Substitutions in a minibinder against an ArsR family transcriptional regulator

The surface this binder covers is a mix of strand, loop and helix on an ArsR family transcriptional regulator from Thermoprotei. It offers exposed aliphatic and aromatic side chains, a glycine-rich loop, and a run of charged residues toward the C-terminus.

Target sequence: MTSNIKKDFIERVLSSPGRYRVLKYLLINGGGNINKISRELDLSYSLVKKYLEEMISVGIVEEIRLGRTRYFTPVWTDPRLRILKELIDSEREE

Starting minibinder, 93 residues: MKRFLLSRLQFIKLNFESNMFRTIYNGLENNKDLIAEVRRAVKGDKELEKIVDLILDIKSDVKFFLLYGEPEDKEILKEIYMPKIEEYIKLLQ

Predicted starting complex, target first:
């Protein structure tokens, strides 16, 4: 059995209210910085930073540096994120 | 700067395709300070300035649609903007 088992991060996110809320925020707002995510979700800066680092390590979030600002965006080409966004959108009315 | 603009265009494209127009406006409004910072940073680069201007035009027209638009205006906005969005996404990749 090879050790190249794909990480089961989507299951972990869906079972974790905090991780889910951060990822949903990014999908709905198109991205954000840690301070704004922390304030709007009422989660500590350190926790948001940790969750974003996990999401970067599995390839569903990308960090973009804009001078001194750290901007975090979904990897929009990830098909799992497109499916999740469609599910989230199906529960939202505009 | 290019990666940020690419991310913004991909966000807009996905939400045009799913008809989530308020989501487009809210996402652009919630990140307006970053967009303004990028606009200052790309000053002098004519191609990147055009892309920032496109994003701001989309935000303005989507806002007008949300306030005053008719249902058929959704398709009109997509017809106006999607070709340029796709062109710039291709250019920035």
């Amino acid at each position: 059995m090879t050790s190249n088992i794909k990480k089961d991060f989507i299951e972990r996110v869906l079972s974790s209210p905090g991780r889910y809320r951060v990822l949903k925020y990014l999908l709905i707002n198109g991205g954000g910085n840690i301070n704004k995510i922390s304030r709007e979700l009422d989660l500590s800066y350190s926790l948001v930073k940790k969750y974003l680092e996990e999401m970067i390590s599995v390839g569903i979030v990308e960090e973009i540096r804009l001078g001194r600002t750290r901007y975090f965006t979904p990897v929009w080409t990830d098909p799992r994120l497109r499916i999740l966004k469609e599910l989230i959108d199906s529960e939202r009315e505009e | 700067m290019k990666r940020f603009l690419l991310s913004r265009l991909q966000f807009i494209k996905l939400n045009f395709e799913s008809n989530m127009f308020r989501t487009i406006y809210n996402g652009l409004e919630n990140n307006k300070d970053l967009i303004a910072e990028v606009r200052r940073a790309v000053k002098g680069d004519k191609e990147l300035e055009k892309i920032v201007d496109l994003i701001l035009d989309i935000k303005s027209d989507v806002k007008f649609f949300l306030l005053y638009g008719e249902p058929e205006d959704k398709e009109i906005l997509k017809e106006i903007y999607m070709p340029k969005i796709e062109e710039y996404i291709k250019l920035l990749q």

All structures and effects described here come from computation, not from experiment. Each mutant is built on, and compared with, the best design so far, which I call the template.

On this prediction, T23Y+N30D would make binding much weaker. In the starting design, binder T23 on helix 2 hydrogen bonds to target R92 and E94, while binder N30 bonds to target N29 and, through its backbone, K36. The mutant cannot be placed reliably on the target, so its contacts are unknown, and neither substitution can be singled out.

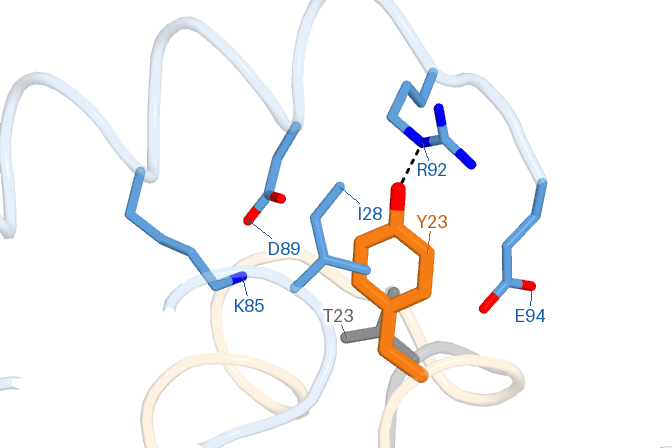
T23Y near target K85, D89, R92 and E94, with the old side chain in gray, the new one in orange and target residues in blue. Only one of the repeated predictions is pictured each time, with dashes for its possible hydrogen bonds; a bond that most other predictions lack is treated as absent in the text.

The R8D mutant's engagement with the target likely fades. Binder R8 reaches from helix 1 to hydrogen bond with target Y71 and the backbone of target G30, whereas aspartate only grazes Y71. Binder N31 picks up a bond to Y71, but apparently that cannot make up for a short acid replacing a long hydrogen bond donor.

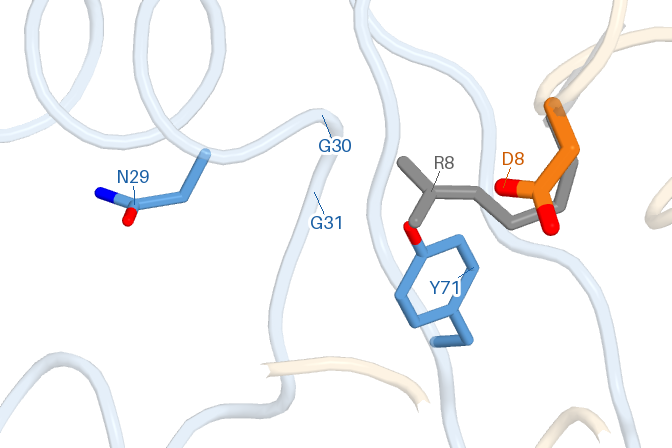
R8D with target N29, G30, G31 and Y71.

According to the prediction, R3K makes the binder no better or worse at holding the target. Lysine at this helix 1 position keeps the salt bridge to target E62 and the packing against target I64. It gives up a hydrogen bond to the backbone of target E63, which therefore seems dispensable. The template keeps R3.

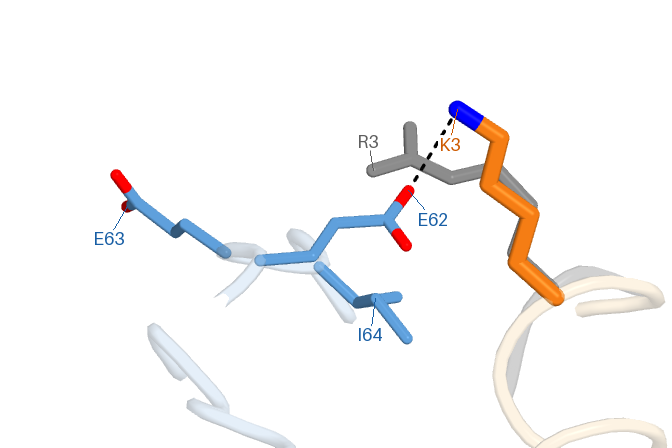
R3K with target E62, E63 and I64.

S7G+E37W is predicted to weaken binding. Binder S7 on helix 1 hydrogen bonds to target T73 and W76, while binder E37 on helix 2 only brushes target L66, G67 and T69. Glycine removes the hydroxyl and tends to loosen helices, and tryptophan adds bulk. Either could be responsible, and there is no trustworthy model of this complex to consult.

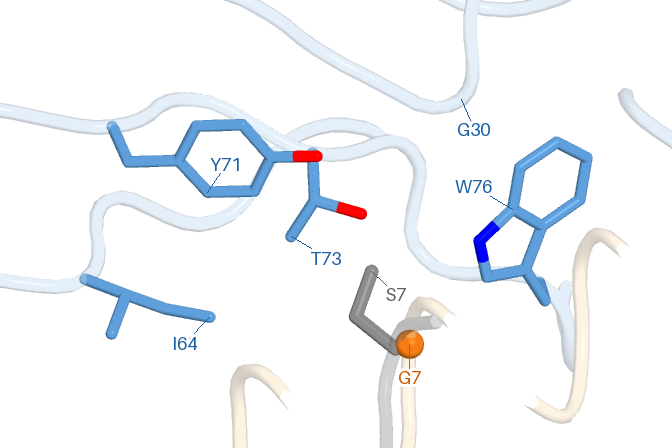
S7G with target Y71, T73 and W76.

With T23E alone, engagement likely fades sharply, and again the binder's placement is uncertain. Glutamate would replace the threonine's hydroxyl with a negative charge near target E94. Since the earlier tyrosine mutant also fares badly, I suspect size matters here as well as charge.

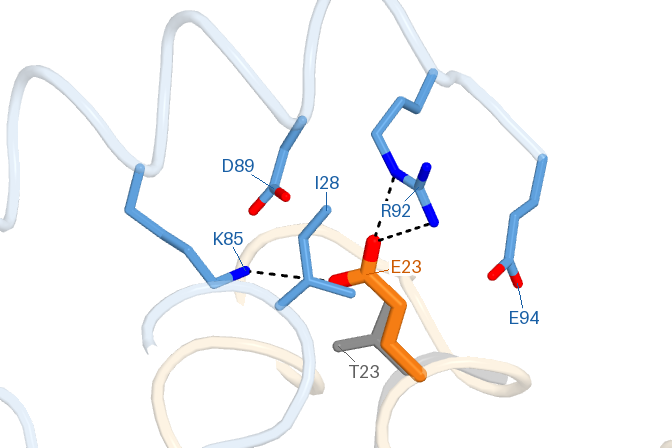
T23E with target K85, D89, R92 and E94.

The prediction has R3Y+N30H making the binder worse at holding the target. Tyrosine still lies against target I64 but loses the salt bridge to E62. Histidine rests on target N29 and K36 and keeps the backbone bond to K36, but loses the hydrogen bond to N29. Each gives up a polar interaction, so both are plausible causes.

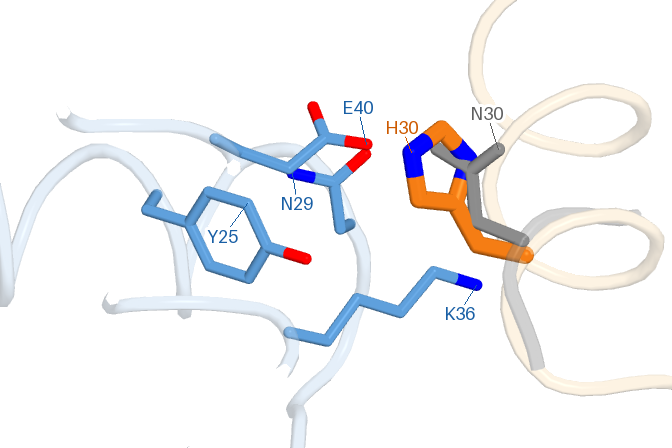
N30H with target Y25, N29, K36 and E40.

On this prediction, F64L would make binding stronger. Binder position 64 is on helix 3, and neither residue there touches the target consistently. Binder L14 gains packing against target R82, perhaps through a small shift of the helices, though the contacts do not really explain the gain. This mutant becomes the template.

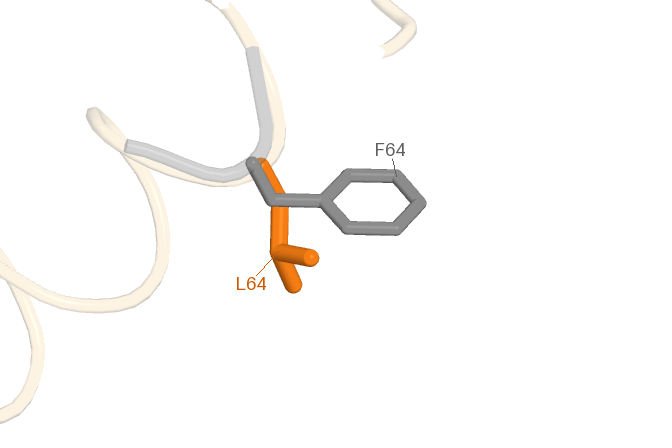
F64L, with no target residue near enough to draw.

The F4R+Q10Y mutant's engagement likely fades. On helix 1, binder F4 packs against target L66 and Y71, whereas arginine lies against I64 and L66 and leaves Y71. Tyrosine keeps the glutamine's contact with target W76 and adds R82. Binder M1 and R3 also lose contacts with the target strand. Removing an aromatic ring from a hydrophobic patch could explain the result, but the two substitutions are not separated.

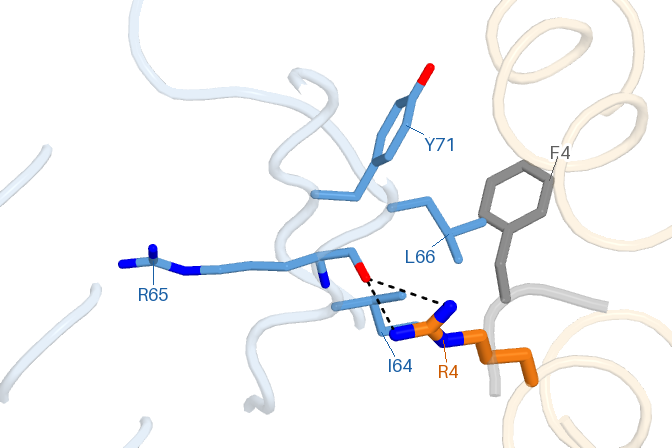
F4R with target I64, R65, L66 and Y71.

V38E is expected to leave the binder worse at holding the target. The valine on helix 2 sits against target L66, which glutamate hardly reaches. Binder M1 also comes off L66, and binder R8 loses target G30. A charge is probably a poor way to cover this leucine from here.

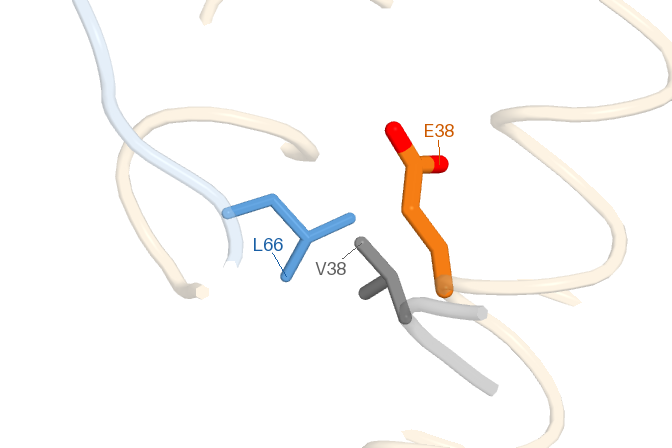
V38E with target L66.

As modelled, R8K+L34E would make binding much stronger. Lysine keeps the hydrogen bonds to target G30 and Y71, and now packs against Y71 instead of G30. On helix 2, glutamate gives up the leucine's contact with target T69, retains L66 and Y71, and adds a hydrogen bond to target N33. Binder N31 also gains a bond and packing with Y71, and binder F4 reaches target I64. The pair seems to tighten the network around Y71, and both substitutions enter the template.

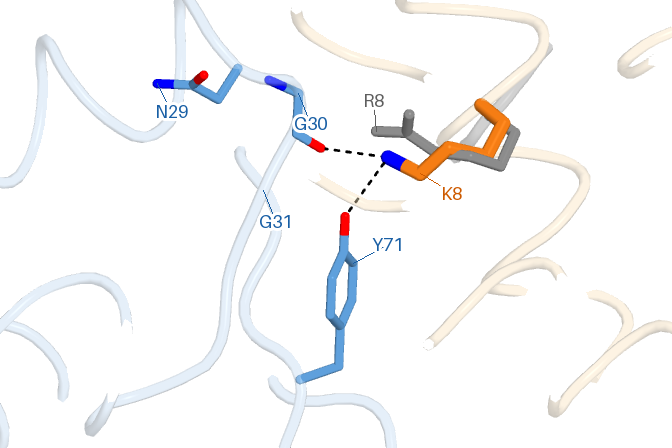
R8K with target N29, G30, G31 and Y71.

The F4V+G27Q mutant's engagement likely drops steeply. Where binder F4 spans target I64, L66 and Y71, valine reaches only I64, and binder K8 loses its hydrogen bonds to target G30 and Y71. Position 27 on helix 2 merely skims the target as either residue. Lost hydrophobic coverage is a reasonable explanation, though the larger glutamine may contribute.

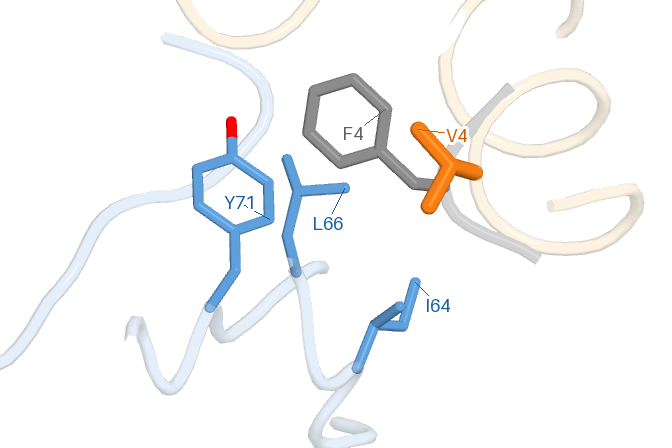
F4V with target I64, L66 and Y71.

According to the prediction, N30L makes the binder far worse at holding the target. The asparagine's bonds to target N29 and K36 disappear, and leucine finds no lasting contact in return. Binder K8 and N31 also lose their bonds to the target backbone at G30 and N29, respectively. This suggests the asparagine helps position both helices against that part of the target.

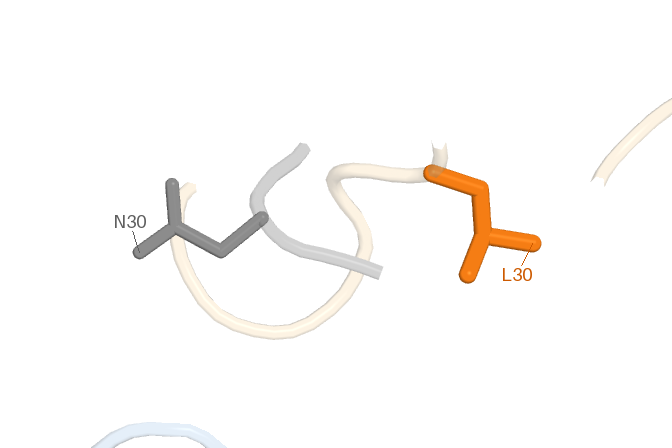
N30L with the old binder overlaid on the new pose, and no target residue near enough to draw.

I80K+L91M is predicted to strengthen binding. Both positions are on binder helix 4 and make no persistent contact with the target before or after, so the interface offers no explanation. An effect on the binder's own fold is possible. Both substitutions join the template.

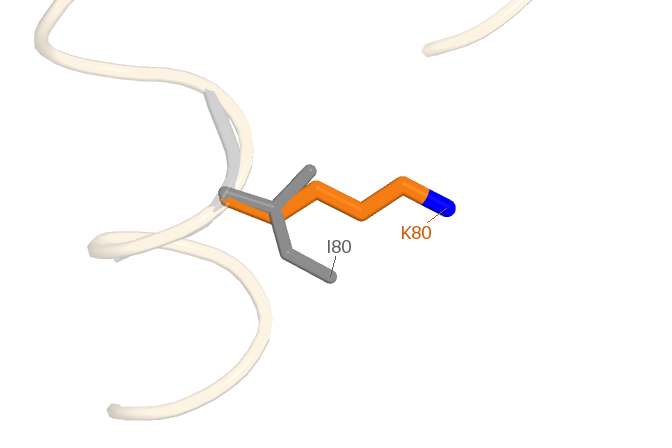
I80K, with no target residue within drawing range.

With K8R+K80I, which restores two starting residues, engagement likely fades. Arginine makes the same kinds of contact with target G30 and Y71 as lysine does, and binder position 80 stays off the interface. The contacts do not reveal which reversal matters, and the template keeps both lysines.

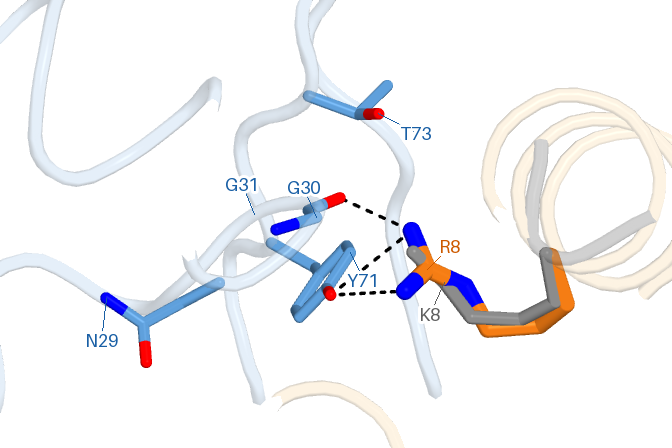
K8R with target N29, G30, Y71 and T73.

Q10Y+R22K is expected to leave the binder about as good at holding the target as before. Tyrosine stays on target W76 and adds T77. Lysine on helix 2 preserves the arginine's packing and backbone hydrogen bond with target E94, which makes sense for a bond that does not use the side chain. Neither substitution is carried forward.

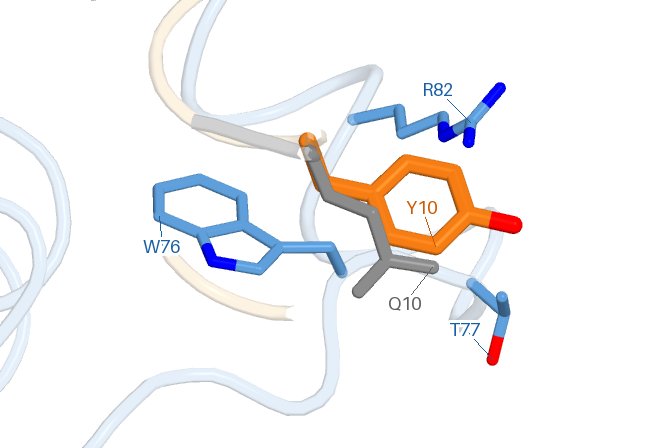
Q10Y with target W76, T77 and R82.

On this prediction, M20N would make binding weaker. Binder M20, in the loop before helix 2, lies across target D89, R92 and E94. Asparagine trades that for a hydrogen bond to D89, and binder F21, R22 and T23 lose their backbone bonds to E94. The long methionine probably helps hold the target's tail where those bonds can form.

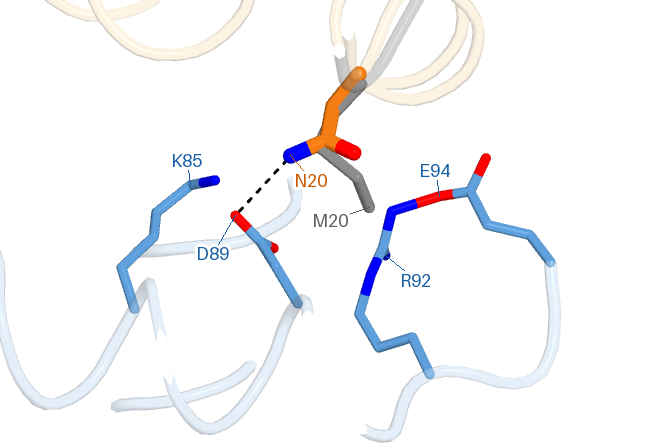
M20N with target K85, D89, R92 and E94.

The L14M mutant's engagement likely remains steady. Leucine on helix 1 touches target W76, and methionine extends to R82 and K85 as well. Brushing these flexible, charged side chains apparently adds little, so the template keeps L14.

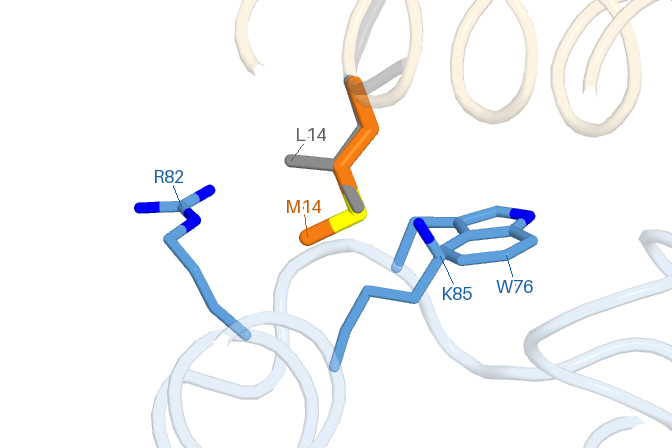
L14M with target W76, R82 and K85.

The best design overall is R8K+L34E+F64L+I80K+L91M. It is predicted to bind far better than the starting design, and its interface is modelled with confidence.

Final sequence: MKRFLLSKLQFIKLNFESNMFRTIYNGLENNKDEIAEVRRAVKGDKELEKIVDLILDIKSDVKLFLLYGEPEDKEILKEKYMPKIEEYIKMLQ

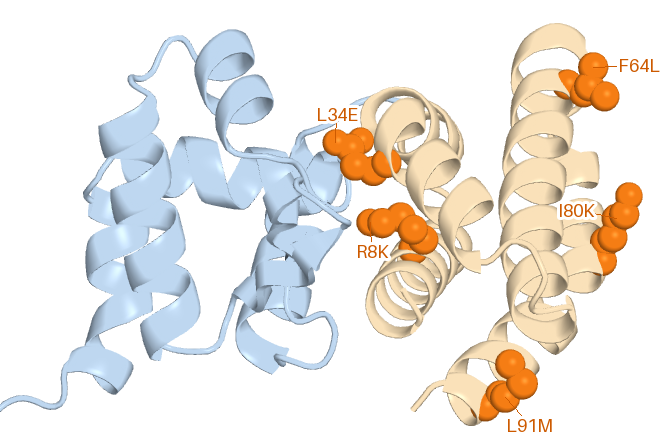
The whole final complex, with the target in pale blue, the binder in pale orange and the side chains that differ from the start as orange spheres.

For this target, the predictions favor an interface carried by binder helices 1 and 2 and the loop between them. On helix 1, that means a positive residue at 3 for target E62, phenylalanine at 4 across target I64, L66 and Y71, and a long hydrogen bond donor at 8 for target G30 and Y71. The best combination pairs lysine at 8 with glutamate at 34, which bonds to target N33. Binder S7 and F11 sit against target W76, though neither is tested alone.

Further along the binder, the predictions favor methionine at 20 and a small hydroxyl side chain at 23 for the target's tail, asparagine at 30 for target N29, and valine at 38 against target L66. Binder positions 10, 14 and 22 appear to tolerate some change, and helices 3 and 4 are worth varying despite lying off the interface. The changes to avoid, as modelled, are acids at 8, 23 or 38, leucine at 30, a short polar residue at 20, and probably loss of the ring at 4.